Side-chain replacements in a minibinder against a SET domain-containing protein

The target was a SET domain-containing protein from Candidatus Amesbacteria.

Target sequence: MSSEDGLGIEVKYIANSAKGRGIFARRNFKRGDIIEVCPVLLIPPVDHKYLSQTVLDNYLFDWESEEDSVLLFGYGGLYNHSYTPNAQYIRDFNNKTMVVQAIKNIKEGQEIVFNYNGEPENNAPLDWIKKIE

Starting binder sequence: MSVYVEGLDALSAARIFREVYEMFGDDDEANEEKISKAIEDALRQVAALIKNGMDPEEAIRSVLKEFREALS

In silico complex, binder last:
């Protein structure tokens, strides 16, 4: 299978990581390249308490307001967090998608990571995802 | 810096990020703050033109052309 036929990314298992796996580049990406456009499923606030009692607690993302959350399709929730990210995500509220974009050159074989706080330089603690470890 | 701006879809914001960054060449550390401000300014200008009724593709091309000319 050539990298030109897919997204150019793959899941690999990572020993000693919180989720046990990560998303890795199967080709080079240049800064600014779109890596993936993830459709989202909006999660109503009434469902949050039930989902937070499941494995899905680690995969919900904040959306438009503090009461809104989403589940990402595609590779969406499988990207790991880093305070030194090589990618960013951009929420598209109207199209209900999350765009994953390279913010640095990424070489084939490197893990693709973004800052779960939303902004690449945001070093705030991730209190809401402590369970991921 | 956030590339989200009200009224601008995410692919357009991603394109503006990429194209403005390309205008500065490879000296990233010397220009980081200037590039970030240029991206914010470009995003805001495009969003304003679209809000005022300009076709999104035309707004993006117009603002990027102005930035290329100003930075050349």
């Amino acid at each position: 299978m050539s990298s030109e036929d897919g997204l150019g990314i793959e899941v690999k298992y990572i020993a000693n990581s919180a989720k046990g796996r990560g998303i890795f580049a199967r080709r080079n990406f240049k800064r600014g390249d779109i890596i993936e456009v993830c459709p989202v499923l909006l999660i109503p606030p009434v469902d949050h308490k039930y989902l937070s009692q499941t494995v899905l607690d680690n995969y919900l993302f904040d959306w438009e307001s503090e009461e809104d959350s989403v589940l990402l399709f595609g590779y969406g929730g499988l990207y790991n967090h880093s305070y030194t990210p090589n990618a960013q995500y951009i929420r598209d509220f109207n199209n209900k998608t999350m765009v994953v974009q390279a913010i640095k050159n990424i070489k084939e074989g490197q893990e693709i990571v973004f800052n779960y706080n939303g902004e690449p330089e945001n070093n705030a603690p991730l209190d809401w995802i402590k369970k991921i470890e | 810096m956030s590339v989200y701006v009200e009224g601008l879809d995410a692919l357009s914001a991603a394109r503006i990020f990429r194209e403005v960054y390309e205008m500065f060449g490879d000296d990233d550390e010397a220009n980081e703050e200037k590039i970030s401000k240029a991206i914010e300014d470009a995003l805001r200008q495009v969003a304003a033109l679209i809000k005022n009724g300009m076709d999104p593709e035309e707004a993006i091309r117009s603002v990027l052309k102005e930035f290329r000319e100003a930075l050349s």

All structures and binding effects here are computed predictions that would need confirming by experiment.

The first variant combined the binder replacements M1→H, A10→M and L11→N, and its predicted binding was far worse than that of the starting design, which served as the reference. The binder's M1 had only grazed the target, but in its first helix A10 had rested against target I90, D92 and V99, and L11 against I34 and V99. The variant could not be placed reliably on the target. Crowding at position 10 or a polar group at position 11 could have disturbed this largely hydrophobic patch, though the effects could not be separated.

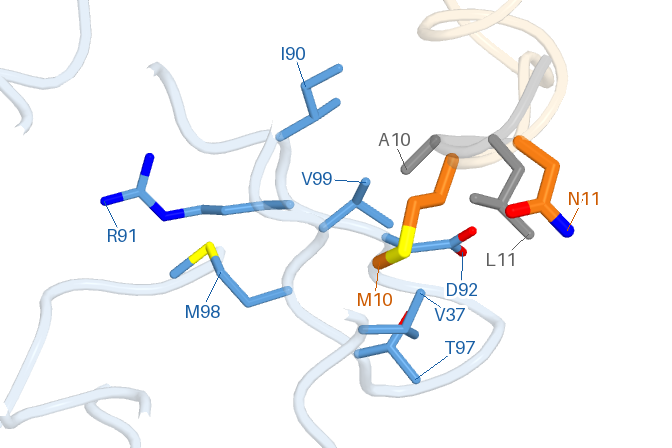
A10→M and L11→N laid onto the reference pose near target I90, D92 and V99, with old side chains gray, new ones orange and target residues blue. In every panel, a dashed line is a polar contact in that particular model; some don't hold up in repeat predictions, and the text doesn't count them.

The binder bearing A10→I, F17→M and Y21→V was predicted to engage the target far less tightly than the reference. All three positions lay along the first helix, where F17 had leaned on target Q101 and I103, and Y21 on target R31. This variant removed both rings and put a branched side chain beside target I90 and V99. No dependable binding arrangement emerged, and no single replacement could be blamed.

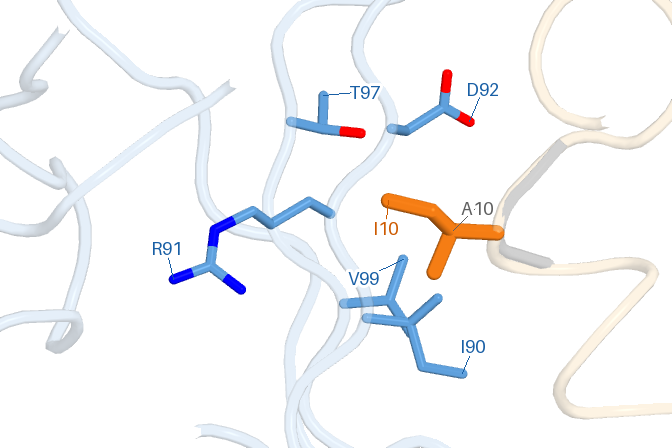
A10→I laid onto the reference pose, beside target I90, D92 and V99.

With V3→T, L11→A and F17→Y, binding was expected to decrease sharply. In the reference, V3 on the binder's strand had touched target Q88 and I90. Threonine made that position more polar, alanine shortened the side chain that had reached target I34 and V99, and tyrosine added a hydroxyl near target Q101 and I103. Any of these might have mattered, but the modelled complex was too uncertain to tell.

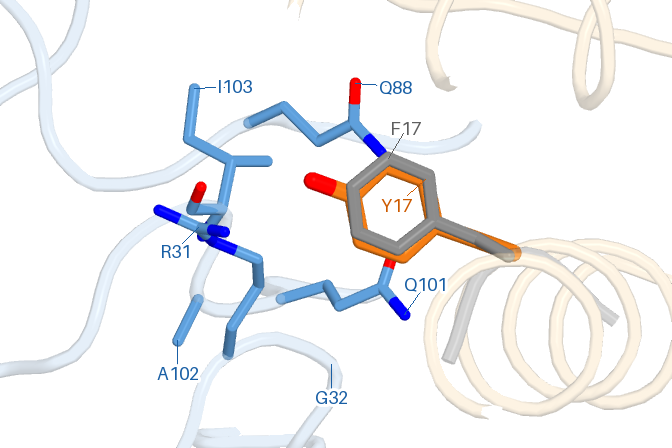
F17→Y with target Q101, A102 and I103.

For the F17→T variant, the interface was predicted to bind better. Threonine kept the contact with target Q101 and gave up I103, and the binder shifted. Its V3 left target Q88 and formed a backbone hydrogen bond with target R91, while its A13 and A14 settled against target I90 and I34, respectively. A smaller side chain at position 17 may have let the helix and strand seat more favorably. This variant became the reference.

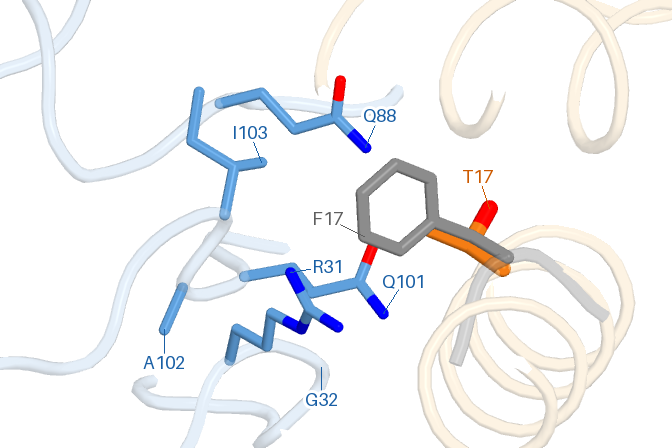
F17→T with target Q88, Q101 and I103.

Predicted binding after A14→I was far worse than that of the new reference. The binder's A14 had held its methyl group against target I34 while its backbone hydrogen-bonded to target Q101. With isoleucine, the binder had no well-defined position. The helix probably ran too close to the target here to admit a branched side chain.

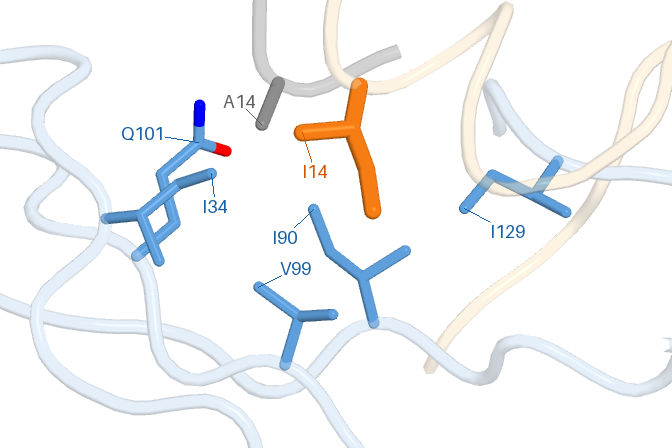
A14→I among target I34, I90, V99 and Q101.

The binder bearing A10→E was computed to hold the target much less tightly than the reference. Alanine had fitted among target I90, D92 and V99, with a backbone hydrogen bond to D92. The glutamate variant yielded no trustworthy complex, plausibly because it brought both bulk and a negative charge to a snug site lined by hydrophobic groups and an aspartate.

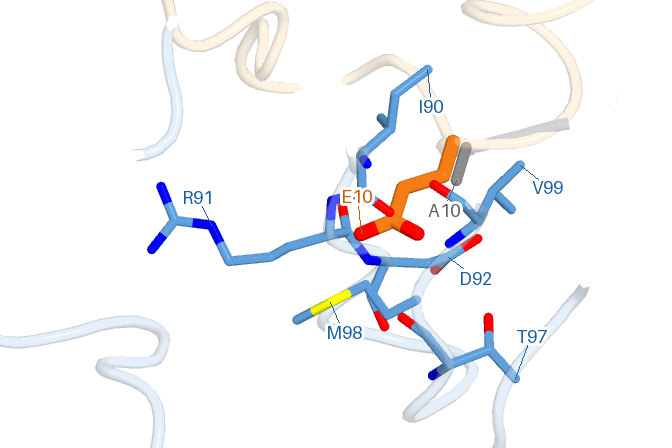
A10→E laid onto the reference pose, near target I90, D92 and V99.

With D9→G, binding was expected to decrease relative to the reference. The binder's D9, in the loop before the first helix, had sat near the like-charged target D92, and glycine made only glancing contact there. Removing an apparent repulsion might have been expected to help, so the contacts did not explain the loss.

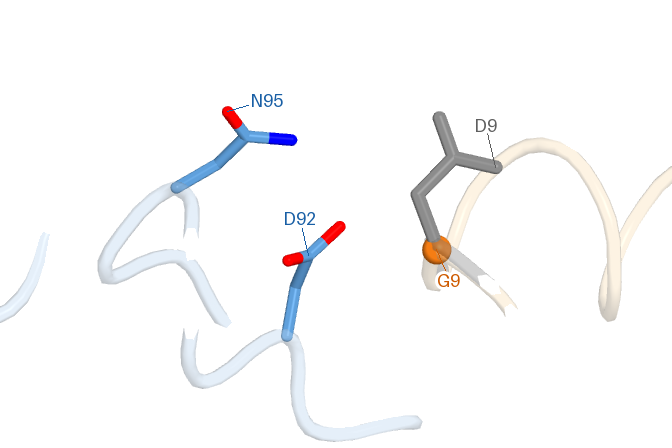
D9→G beside target D92 and N95.

For the variant with A10→G, R18→K and N31→L, the modelled interface bound about as well as before. Glycine kept the backbone hydrogen bond to target D92 but lost alanine's side-chain contacts. Lysine, farther along the first helix, stayed against target G32 and added a salt bridge to target D33. Binder position 31, in the second helix, had no lasting contact in either form. Gains and losses may have cancelled, and the reference was unchanged.

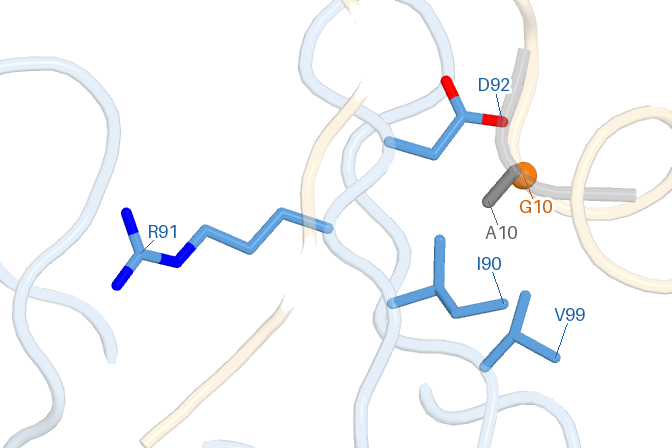
A10→G with target I90, R91, D92 and V99.

Binding after A14→R was predicted to be far worse than that of the reference. A long, charged side chain replaced the methyl group beside target I34, and no reliable placement was found. Since hydrophobic isoleucine had also fared badly here, size seemed the likeliest shared problem.

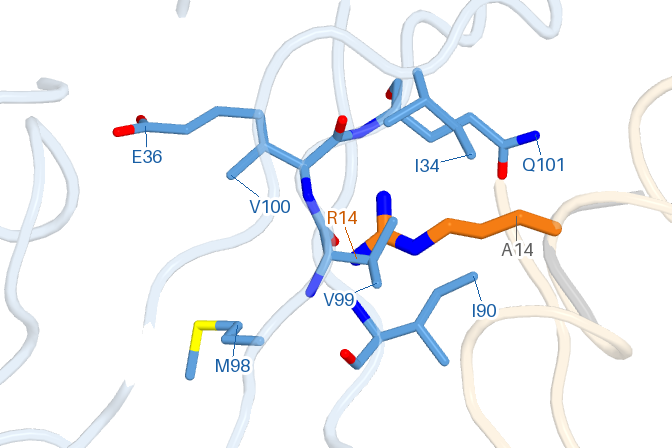
A14→R laid onto the reference pose, near target I34, V99 and Q101.

The binder bearing D41→E was predicted to engage the target about as tightly as the reference. Neither acid made persistent contact with the target from this spot in the second helix. Although the binder shifted, a slightly longer side chain of the same charge offered no evident advantage, and it was not kept.

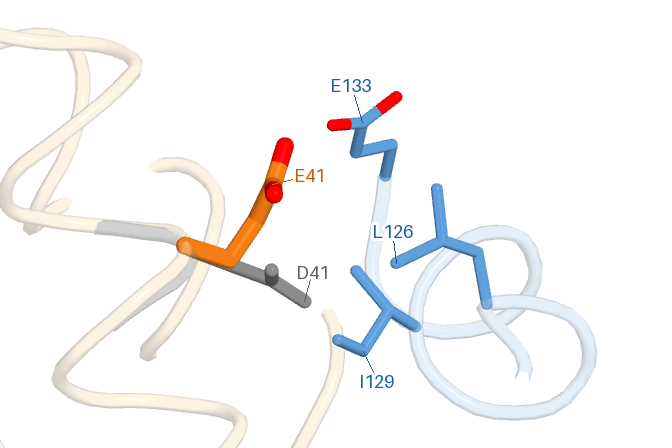
D41→E with the earlier binder laid onto the new pose, alongside target L126, I129 and E133.

With D9→N, binding was expected to fall far below that of the reference. Asparagine kept roughly the shape of aspartate without its charge, and only brushed target D92 and N95. Both neutral replacements had now done worse despite removing the like-charge pairing with target D92. Aspartate may have helped organize the start of the binder's helix, though the contacts did not establish this.

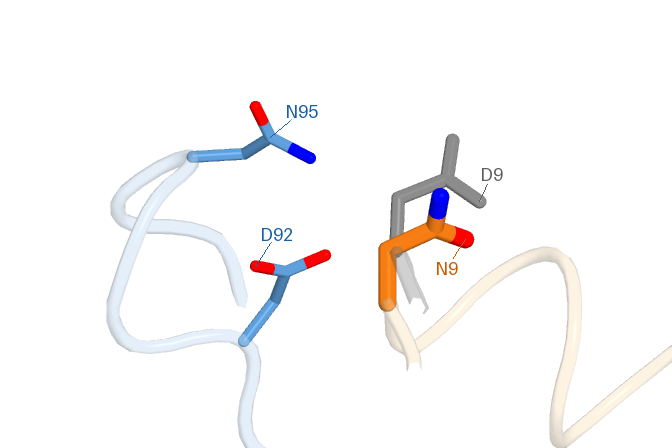
D9→N beside target D92 and N95.

For the A13→P variant, the interface was predicted to bind far worse. The binder's A13 had lain against target I90, and the proline variant had no convincing fit. Proline lacks a backbone amide hydrogen and restricts the chain's geometry, so it may have distorted the first helix where it met the target.

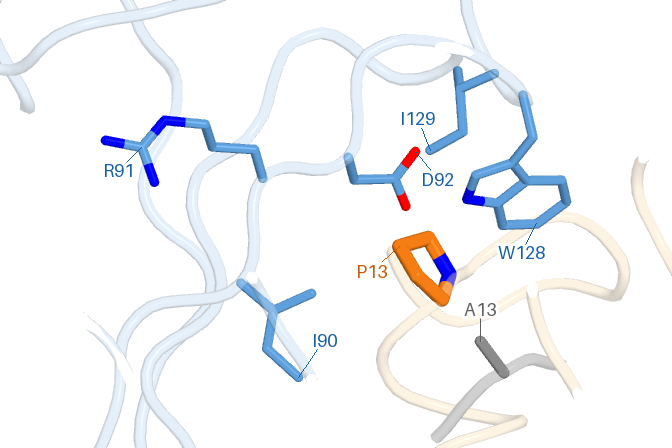
A13→P with target I90, R91 and D92.

Predicted binding after V3→I, A10→G and R18→K was better than that of the reference. The binder's I3 kept the backbone pairing with target R91, extended it to Y89 and laid its side chain against I90. Binder G10 retained only its hydrogen bond to target D92, K18 formed a salt bridge with target D33, and binder E32 gained one with target R31. The same replacements at 10 and 18 had made little difference alongside N31→L, which pointed toward isoleucine without isolating its effect. All three were carried into the new reference.

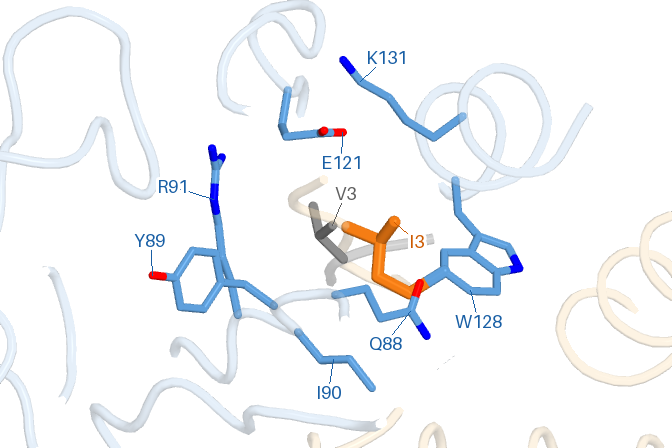
V3→I with target Q88, Y89, I90 and R91.

The binder bearing Y21→F was predicted to engage the target more tightly than the reference. Without its hydroxyl, the ring still rested on target R31, G32 and I103, and the residue gained a backbone hydrogen bond to R31. The binder shifted, losing the salt bridge from its E32, but its S2 and Y4 paired with the backbone of target K130 and its I3 reached target I132. The benefit may therefore have come partly from the strand, well away from the replacement. This variant became the reference.

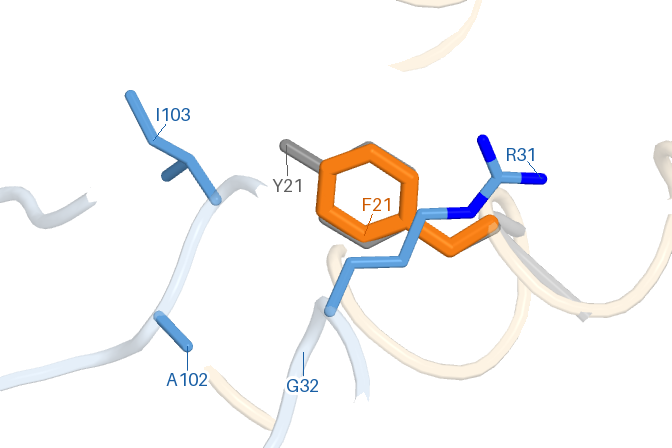
Y21→F with target R31, G32 and I103.

With E6→H, binding was expected to stay roughly level with the reference. In the loop after the binder's strand, both residues paired with the backbone of target I132 and touched E133. Histidine removed the like-charge encounter with E133, but the retained backbone bond perhaps mattered more than the charge. The reference kept E6.

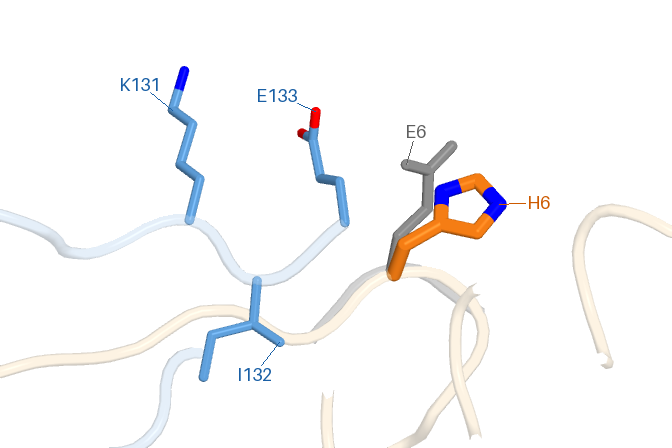
E6→H beside target K131, I132 and E133.

For the F21→I variant, the computed interface bound far worse. Isoleucine still touched target R31 but lost the hydrogen bond to it, along with the contacts to G32 and I103. The binder moved, and its strand gave up the pairing with target K130 and the contact between its I3 and target I132. Hydrophobicity alone seemed insufficient here, and the reach of a flat ring probably helped set the binder's position.

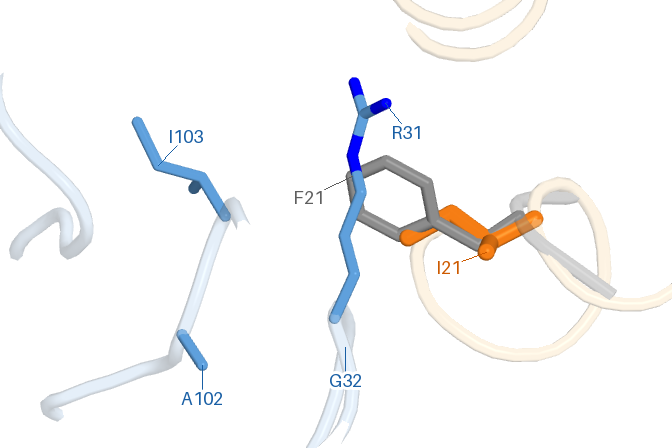
F21→I with target R31, G32 and I103.

Binding after A14→V, K18→M and A47→R was predicted to be far worse than that of the reference. Valine added bulk beside target I34, methionine could not supply lysine's salt bridge to target D33, and arginine replaced a small second-helix residue that had touched target E133. The complex could not be modelled with confidence. The result fitted the earlier trouble with enlarging A14, although the other replacements could also have contributed.

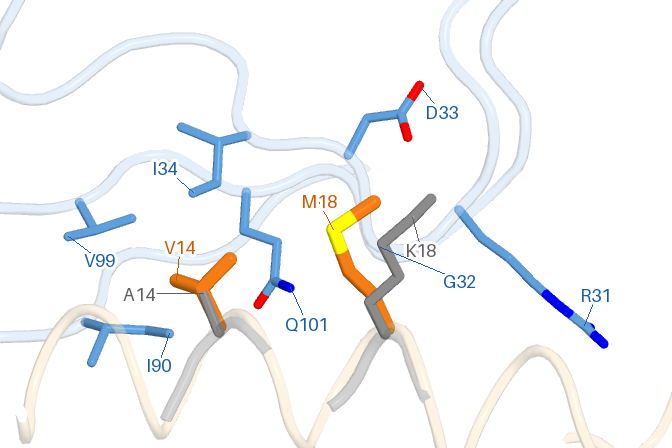
K18→M and A14→V laid onto the reference pose, near target G32, D33, I34 and Q101.

The binder bearing I3→L was predicted to engage the target less tightly than the reference. Leucine preserved the backbone pairing with target Y89 and R91 and the contact with I90, but touched K130 in place of I132. Elsewhere, binder D26 lost its salt bridge to target K30. Isoleucine branches nearer the backbone, which generally suits strands, and its shape may have fitted better between target I90 and I132. I3 was retained.

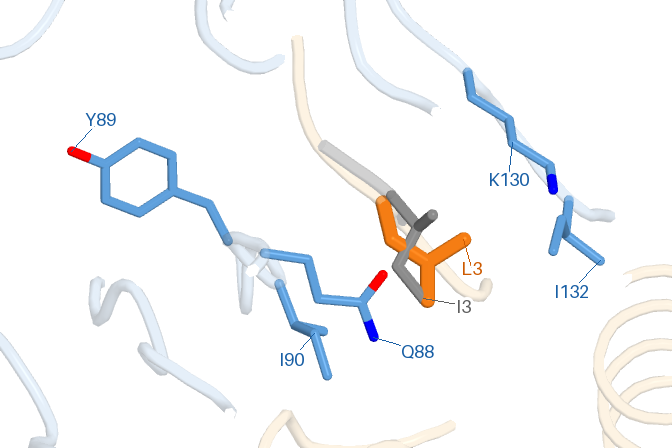
I3→L among target Y89, I90, K130 and I132.

The best design overall carried V3→I, A10→G, F17→T, R18→K and Y21→F. It was predicted to bind far better than the starting design, with a confidently modelled interface.

Final binder sequence: MSIYVEGLDGLSAARITKEVFEMFGDDDEANEEKISKAIEDALRQVAALIKNGMDPEEAIRSVLKEFREALS

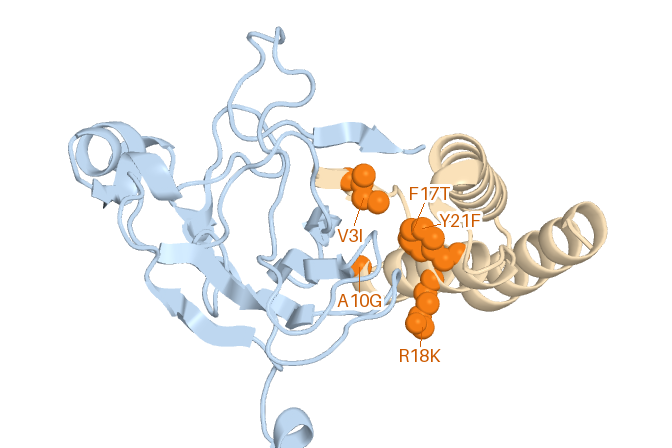
The whole final complex, with the target pale blue, the binder pale orange and side chains that differ from the start as orange spheres.

Against this target, the predictions favored a binder whose N-terminal strand and flanking residues paired backbone to backbone with two target segments, one at Y89 and R91 and the other at W128, K130 and I132. Isoleucine at binder position 3 touched both segments and was preferred over leucine. The binder's second helix added support, with L43 and R44 against target I132 and E40 forming a salt bridge to target K130.

Along the first helix, the predictions favored small residues facing target I34, I90 and V99: glycine or alanine at binder position 10, and alanine at 13 and 14. Threonine did better than phenylalanine at 17, beside target Q101. Lysine at 18 supplied a salt bridge to target D33, though its benefit was never tested alone. At 21, phenylalanine against target R31, G32 and I103 did better than tyrosine and far better than isoleucine.

The changes to avoid, by these predictions, were larger side chains at binder positions 10 and 14, proline at 13, loss of the ring at 21, and glycine or asparagine in place of D9, even though that aspartate sat beside a like charge on the target.